# Refining a nanobody against a VapC family toxin

The target is a bacterial VapC family toxin from a type II toxin-antitoxin system, possibly only one domain of the protein. The binder is a 119-residue nanobody. All structures and binding outcomes here are computed from modelled interfaces rather than measured.

Target sequence: MIVADTHLIAYLAMPSPYTEEAERLLVRDPEWVAPVLWRSEFRNALALYLRKGLIRFEQALDIQAEMESLFQGKEYEVASLDVLSLIN

Starting nanobody: QVKLQESGGGLVQPGESLTLSCAVSVRSLSDYALGWYRQAPGKQREMVASILGNGSTNYLDSVKGRFTVSRDNTKNTVKLQMNSLKPEDTAIYYCNAFRLTPGGEEDYWGQGTQVTVSS

The site includes the target's helical residues H7, A10, Y11, A45, L48, Y49 and K52, and its loop residues P15, S16, P17, Y18, G53 and L54. Numbering runs sequentially along each chain, without an antibody scheme. Each step makes substitutions in the baseline, the best nanobody so far, and is compared with it.

## Step 1: D31F/F98M

Does D31F/F98M improve complementarity with the target?

No, predicted binding worsens. In the baseline, the binder's D31 in CDR1 grazes target P17, while F98 in CDR3 lies against target L48, Y49, K52 and L54. The variant has no reliable pose. Trading a rigid ring for flexible methionine may weaken that packing, but either substitution could be responsible.

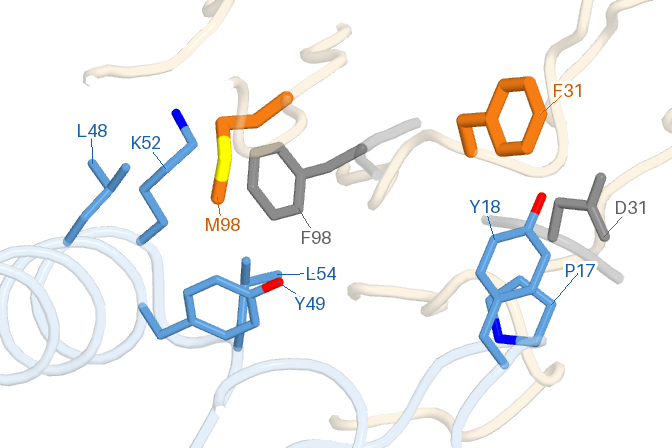
D31F/F98M near target P17, Y18, L48, Y49, K52 and L54, with old side chains gray, new ones orange and target residues blue. Only one of the repeated predictions is pictured each time, with dashes for its possible hydrogen bonds; a bond that most other predictions lack is treated as absent in the text.

## Step 2: S50L/N54A

Does S50L/N54A tighten or loosen the modelled complex?

It loosens it. Both positions lie in CDR2, where S50 hydrogen-bonds to the backbone of target G53 and N54 rests against target P15. Leucine lacks serine's hydroxyl and alanine has less reach than asparagine. Either could matter, and the model cannot place the variant with confidence.

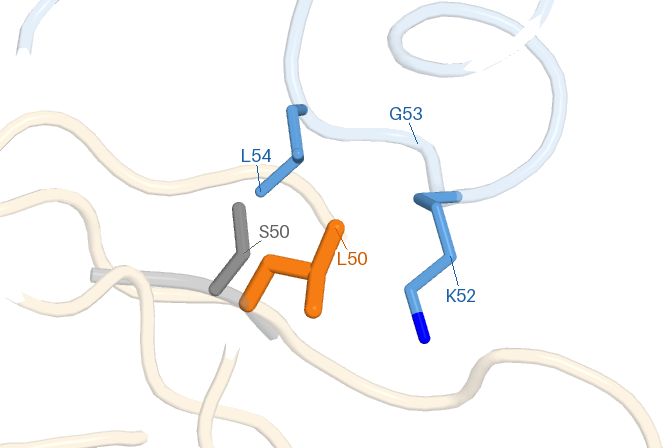
S50L beside target K52, G53 and L54.

## Step 3: F98W

What is the call on F98W: keep, cut, or indifferent?

Indifferent; predicted binding is about level, so the baseline stands. Tryptophan meets the same target residues as phenylalanine, L48, Y49, K52 and L54, while the binder's E105 loses contact with L48. The patch appears to accept a larger ring without rewarding this substitution alone.

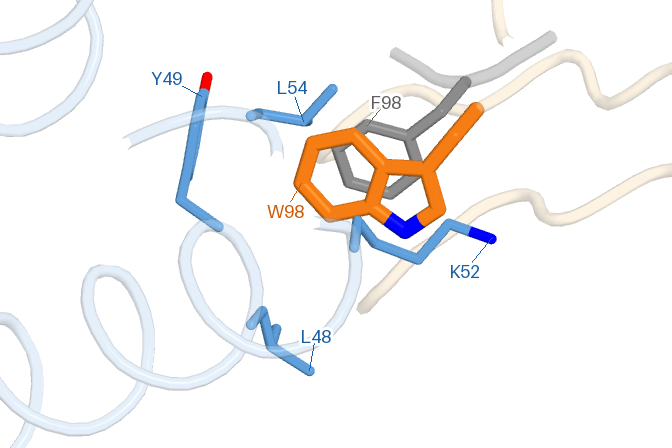
F98W among target L48, Y49, K52 and L54.

## Step 4: A33I

Is A33I expected to increase affinity?

No, a decrease is expected. The binder's A33 in CDR1 touches target L54, and with isoleucine there, no dependable pose emerges. Isoleucine suits a leucine partner chemically, so its branched bulk may fit poorly among this baseline's other side chains.

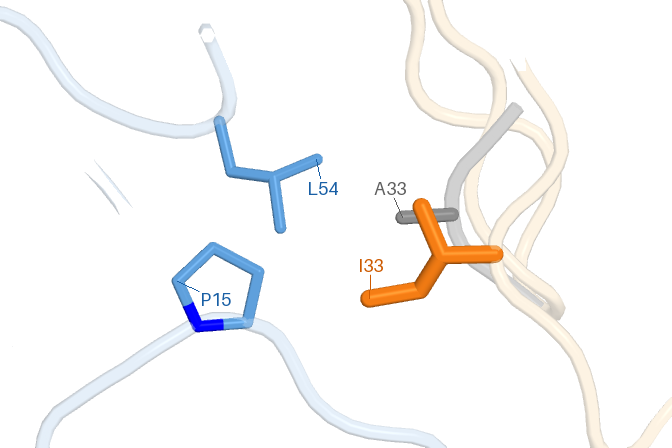
A33I near target P15 and L54.

## Step 5: N96D/P102A

Does the N96D/P102A variant represent an improvement?

No, predicted binding is much the same. In CDR3, aspartate turns N96's hydrogen bond with target K52 into a salt bridge. P102 brushes target H7 and Y11, and alanine brushes only H7. The binder's D107 already pairs with K52, so a second negative charge may add little.

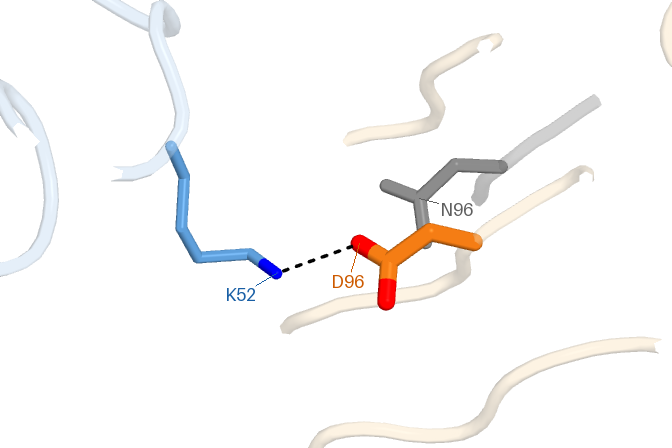
N96D beside target K52.

## Step 6: F98L/L100F

What is the expected effect of F98L/L100F on binding?

It is expected to diminish binding. The pair moves an aromatic ring along CDR3, from position 98, nestled among target L48, Y49, K52 and L54, to position 100, where leucine only skims target A10, Y11 and Y49. The resulting pose is uncertain. A ring at the edge may be no substitute for one in the middle.

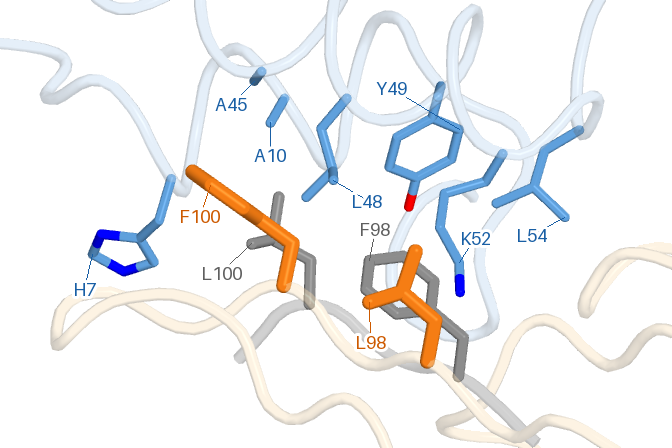
F98L/L100F near target H7, A10, A45, L48, Y49, K52 and L54.

## Step 7: N54T/F98V

Does N54T/F98V give a better fit to the target?

No, modelled binding worsens, with no trustworthy pose to inspect. The binder's N54 touches target P15, and F98 spans the patch around target Y49 and L54. Valine is probably too short to cover that surface, though the threonine may also contribute.

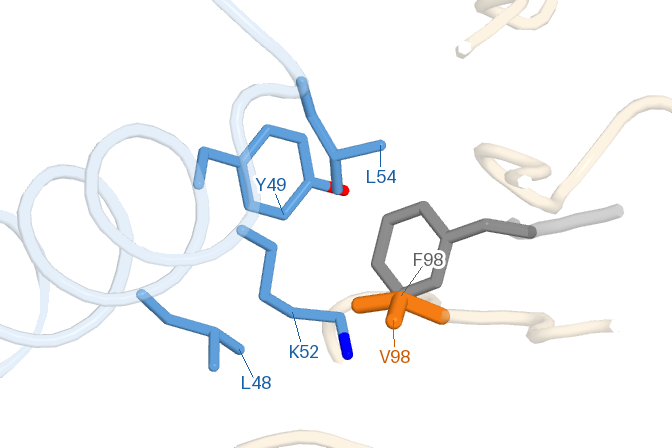
F98V facing target L48, Y49, K52 and L54.

## Step 8: D31E

In the model, does D31E tighten or loosen the complex?

Neither; the modelled complex is about as tight as before. The binder's D31 makes only glancing contact with target P17, whereas the longer glutamate lies against target Y18 and hydrogen-bonds to it. A polar contact at the rim competes with water, which may be why it brings no gain.

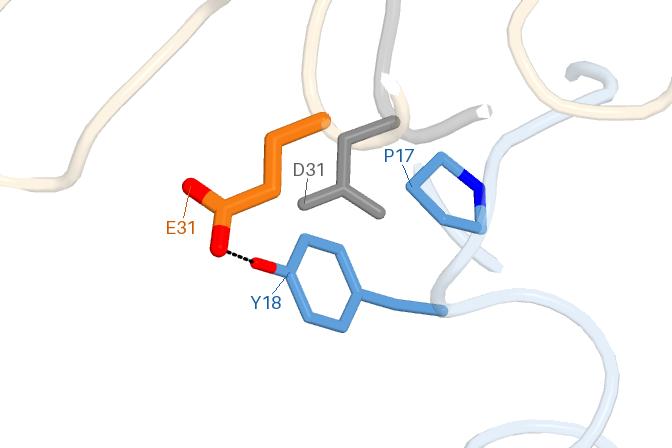
D31E beside target P17 and Y18.

## Step 9: T101V

Is T101V one to keep, one to cut, or a matter of indifference?

Indifference; predicted binding is flat and the baseline stays. Valine resembles threonine with a methyl in place of the hydroxyl. At this CDR3 position both merely graze target H7, so the side chain seems to have little to do.

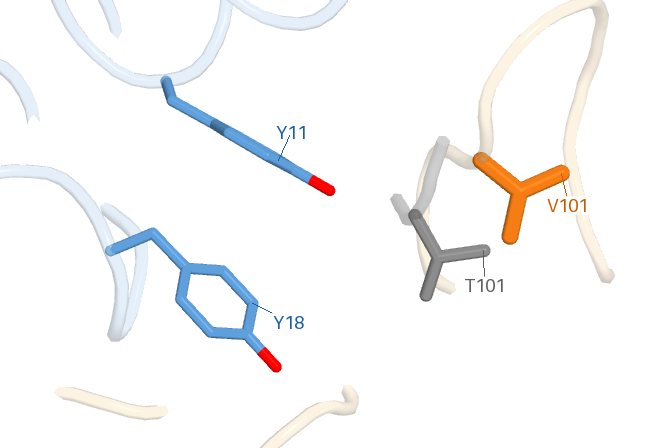
T101V with target Y11 and Y18.

## Step 10: E105G/D107Y

Should E105G/D107Y raise affinity for the target?

No, it is expected to lower it. In CDR3, E105 leans on target L48 and D107 forms a salt bridge with target K52. The variant removes both acidic side chains and cannot be positioned reliably. Losing the lysine's charged partner is a plausible cause, as is a floppier loop from glycine.

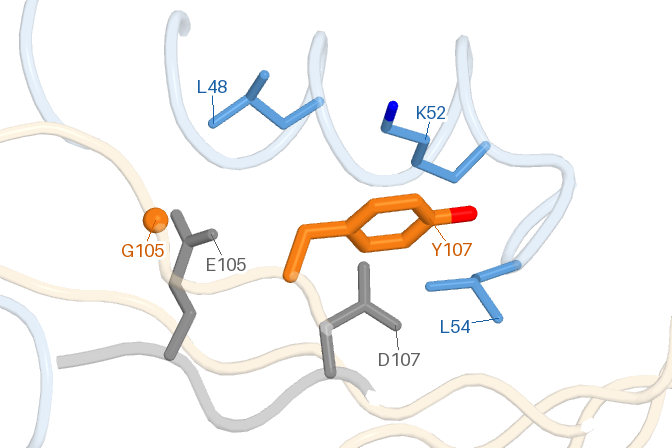
E105G/D107Y near target L48, K52 and L54.

## Step 11: A33G/L100N

Is A33G/L100N an improvement in binding?

No, it is a predicted regression. Glycine removes the methyl that the binder's A33 sets against target L54, and asparagine puts a polar group where L100 skims target A10, Y11 and Y49. The model settles on no clear arrangement. Lost nonpolar surface at either position could explain this.

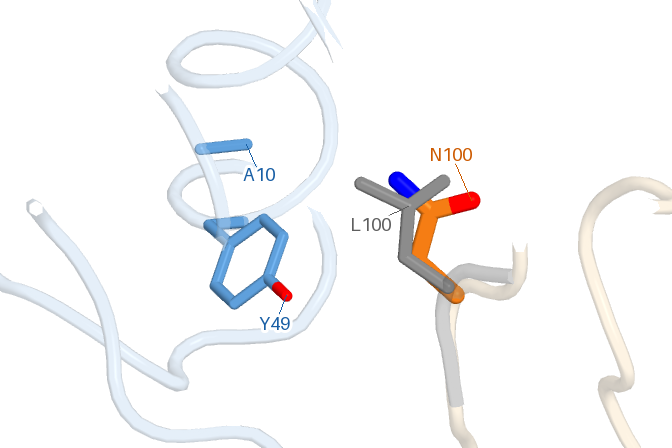
L100N near target A10 and Y49.

## Step 12: L52E/F98P

In short, what should L52E/F98P do to binding?

It is expected to weaken binding, and its pose is unreliable. The binder's L52 in CDR2 contacts target P15 and L54, unpromising partners for a charged glutamate. Proline removes F98's ring from the patch around target Y49 and constrains the CDR3 backbone. Both may hurt.

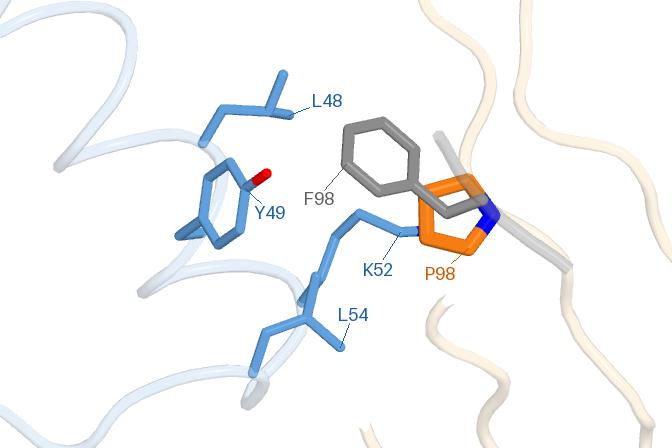
F98P with target L48, Y49, K52 and L54, the variant laid onto the earlier design's pose.

## Step 13: Y59E

Does Y59E improve complementarity at the interface?

No, predicted binding is essentially unchanged. The binder's Y59 in CDR2 has no consistent target contact, and glutamate only just reaches target R56. The opposite charges are probably too loosely associated to matter. The starting nanobody remains the baseline.

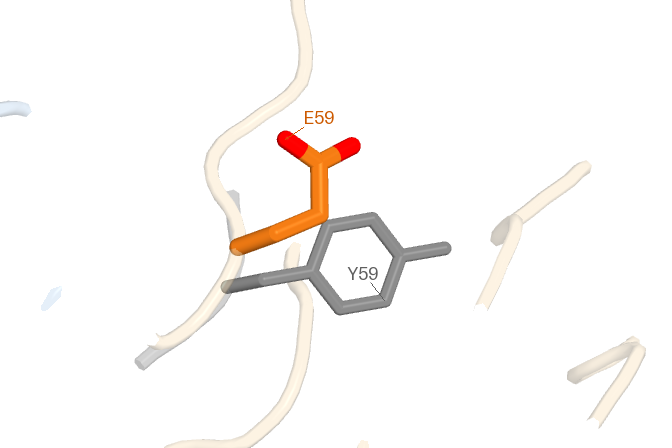
Y59E, with no target residue close enough to be drawn.

## Step 14: A33I/F98W

Does A33I/F98W tighten or loosen the computed complex?

It tightens the modelled complex greatly, and the pair enters the baseline. The binder's I33 touches target L54, as alanine did, and W98 keeps phenylalanine's partners, target L48, Y49, K52 and L54. Meanwhile the binder's S50 and N58 lose their hydrogen bonds to the backbone of target G53 and L54, and its L52 parts from L54.

Alone, A33I is predicted to be harmful and F98W neutral, so the gain belongs to the combination. The two larger side chains may support a shifted, snugger fit around target L54, although the contacts alone do not explain so large a gain.

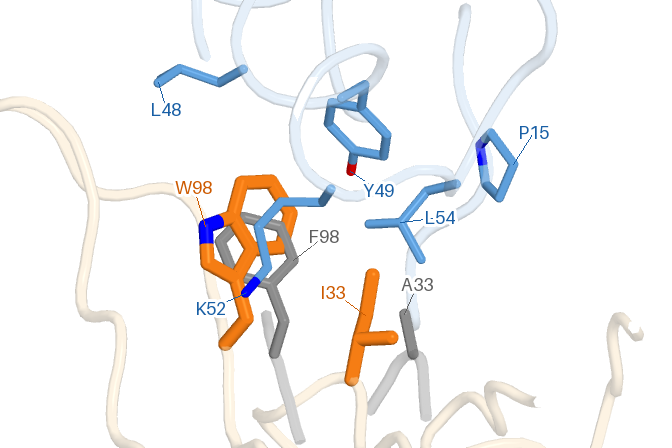
A33I/F98W with target P15, L48, Y49, K52 and L54.

## Step 15: L52V/T101V

What is the verdict on L52V/T101V: keep, cut, or indifferent?

Keep; predicted binding improves, and both are carried forward. In this baseline the binder's L52 contacts target P15 and S16, and valine moves to S16 and P17. T101's backbone hydrogen bond to target H7 gives way to a light touch, while the binder's I33 and L100 both gain contact with target Y49. A shorter residue at 52 may let the nanobody settle closer, but neither substitution is tested alone on this baseline.

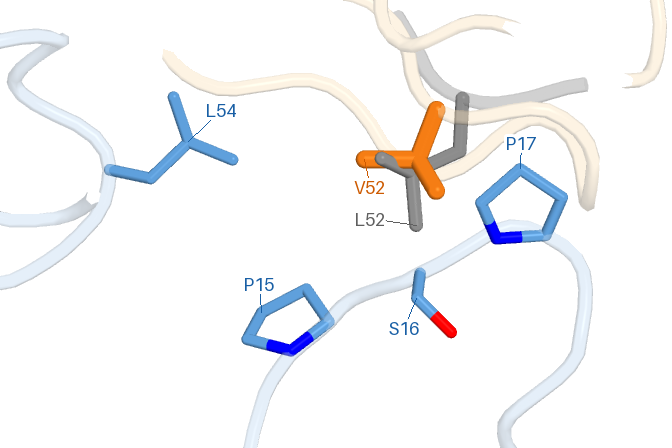
L52V beside target P15, S16, P17 and L54.

## Step 16: N58Y

Is N58Y expected to increase affinity?

Yes, an increase is expected, and it joins the baseline. The binder's N58 in CDR2, no longer hydrogen-bonded, only brushes target L54. Tyrosine rests against both L54 and target P15. Aromatic rings pair well with proline and leucine, so the gain probably comes from covering these two nonpolar side chains.

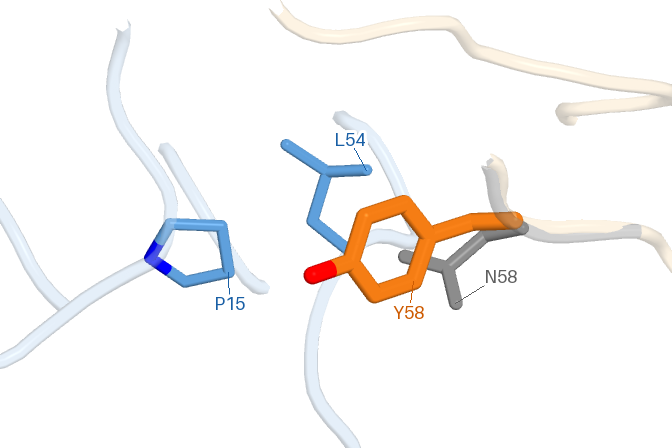
N58Y next to target P15 and L54.

## Step 17: W98L

Does the W98L variant represent an improvement?

No, the prediction is a regression, and tryptophan stays. Of W98's target partners, L48, Y49, K52 and L54, leucine retains only K52, and the binder's V52 also loses contact with target P15. This single substitution supports what the earlier pairs suggest: the patch seems to need a broad aromatic ring, beyond mere hydrophobicity.

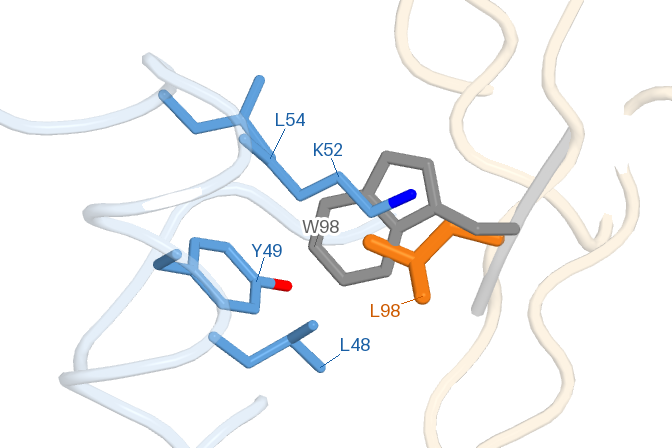
W98L facing target L48, Y49, K52 and L54.

## Step 18: V52L/N96E

What effect is expected from V52L/N96E?

It is expected to diminish binding sharply, leaving no credible pose. In the baseline, the binder's V52 lies along target P15, S16 and P17, and N96 hydrogen-bonds to target K52. Earlier designs accommodate leucine at 52 and aspartate at 96, so suspicion falls on glutamate's extra length. Leucine could also fit less well alongside the later substitutions.

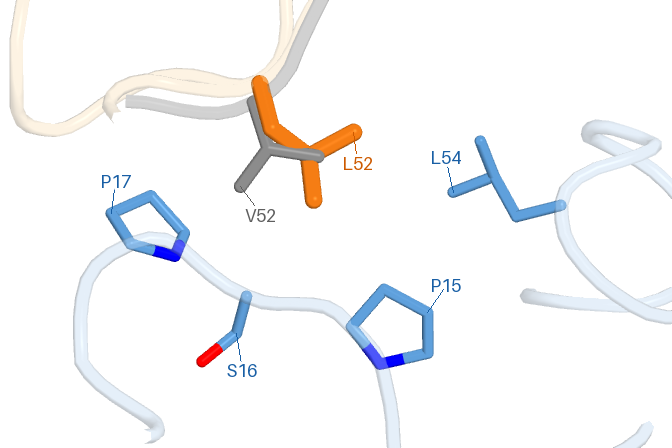
V52L near target P15, S16, P17 and L54.

## Step 19: V52I/V101T

Does V52I/V101T improve the fit to the target?

No, predicted binding is about the same, so the baseline holds. Isoleucine keeps valine's contacts with target P15, S16 and P17, and threonine grazes target H7 and Y11 just as valine does. The binder's M47 loses contact with target K52, and its L100 with target Y49, at no evident net cost. Both positions seem to tolerate these similar, beta-branched shapes.

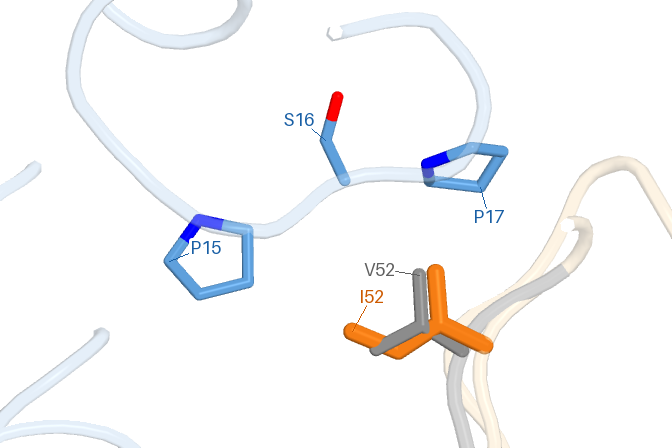
V52I along target P15, S16 and P17.

## The resulting design

The best design is the one from step 16, carrying A33I/L52V/N58Y/F98W/T101V. Its predicted binding is far better than the starting nanobody's, and its interface is modelled with confidence.

Final nanobody: QVKLQESGGGLVQPGESLTLSCAVSVRSLSDYILGWYRQAPGKQREMVASIVGNGSTYYLDSVKGRFTVSRDNTKNTVKLQMNSLKPEDTAIYYCNAWRLVPGGEEDYWGQGTQVTVSS

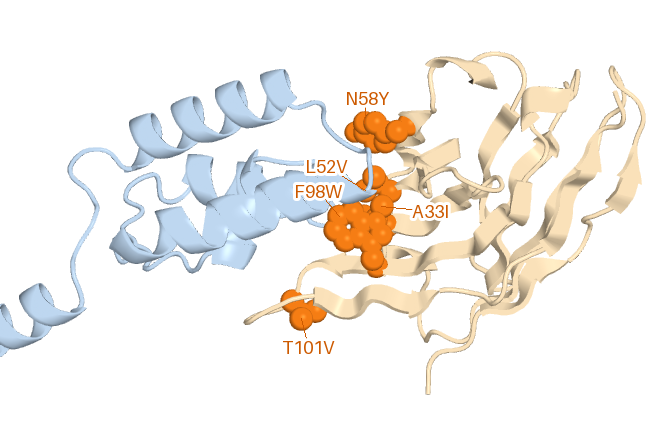
The whole final complex, with the target pale blue, the binder pale orange and side chains that differ from the start as orange spheres.

## What does this target want from a binder?

The predictions favor a large aromatic at binder position 98, covering target L48, Y49, K52 and L54. Tryptophan does best when paired with isoleucine at 33, which reaches target Y49 and L54. Along the target's P15 to P17 loop, they favor valine or isoleucine at binder position 52, with tyrosine at 58 spanning target P15 and L54.

Target K52 has polar partners in the final model: the binder's D107 supplies a salt bridge, N96 a hydrogen bond, and framework Y37 a hydrogen bond to its backbone. These look worth preserving, though none is tested alone. Around them, the binder's M47 meets target K52 and G53, E105 meets L48, and L100 meets Y49 and the backbone of Y11. Glutamate at 31 or 59, and the choice of threonine or valine at 101, appear to make little difference.

The predictions argue against a nonaromatic residue at 98 and against isoleucine at 33 without tryptophan at 98. Less certainly, since the evidence comes from paired substitutions, they discourage glutamate at 52 or 96 and removal of the acidic side chains at 105 and 107.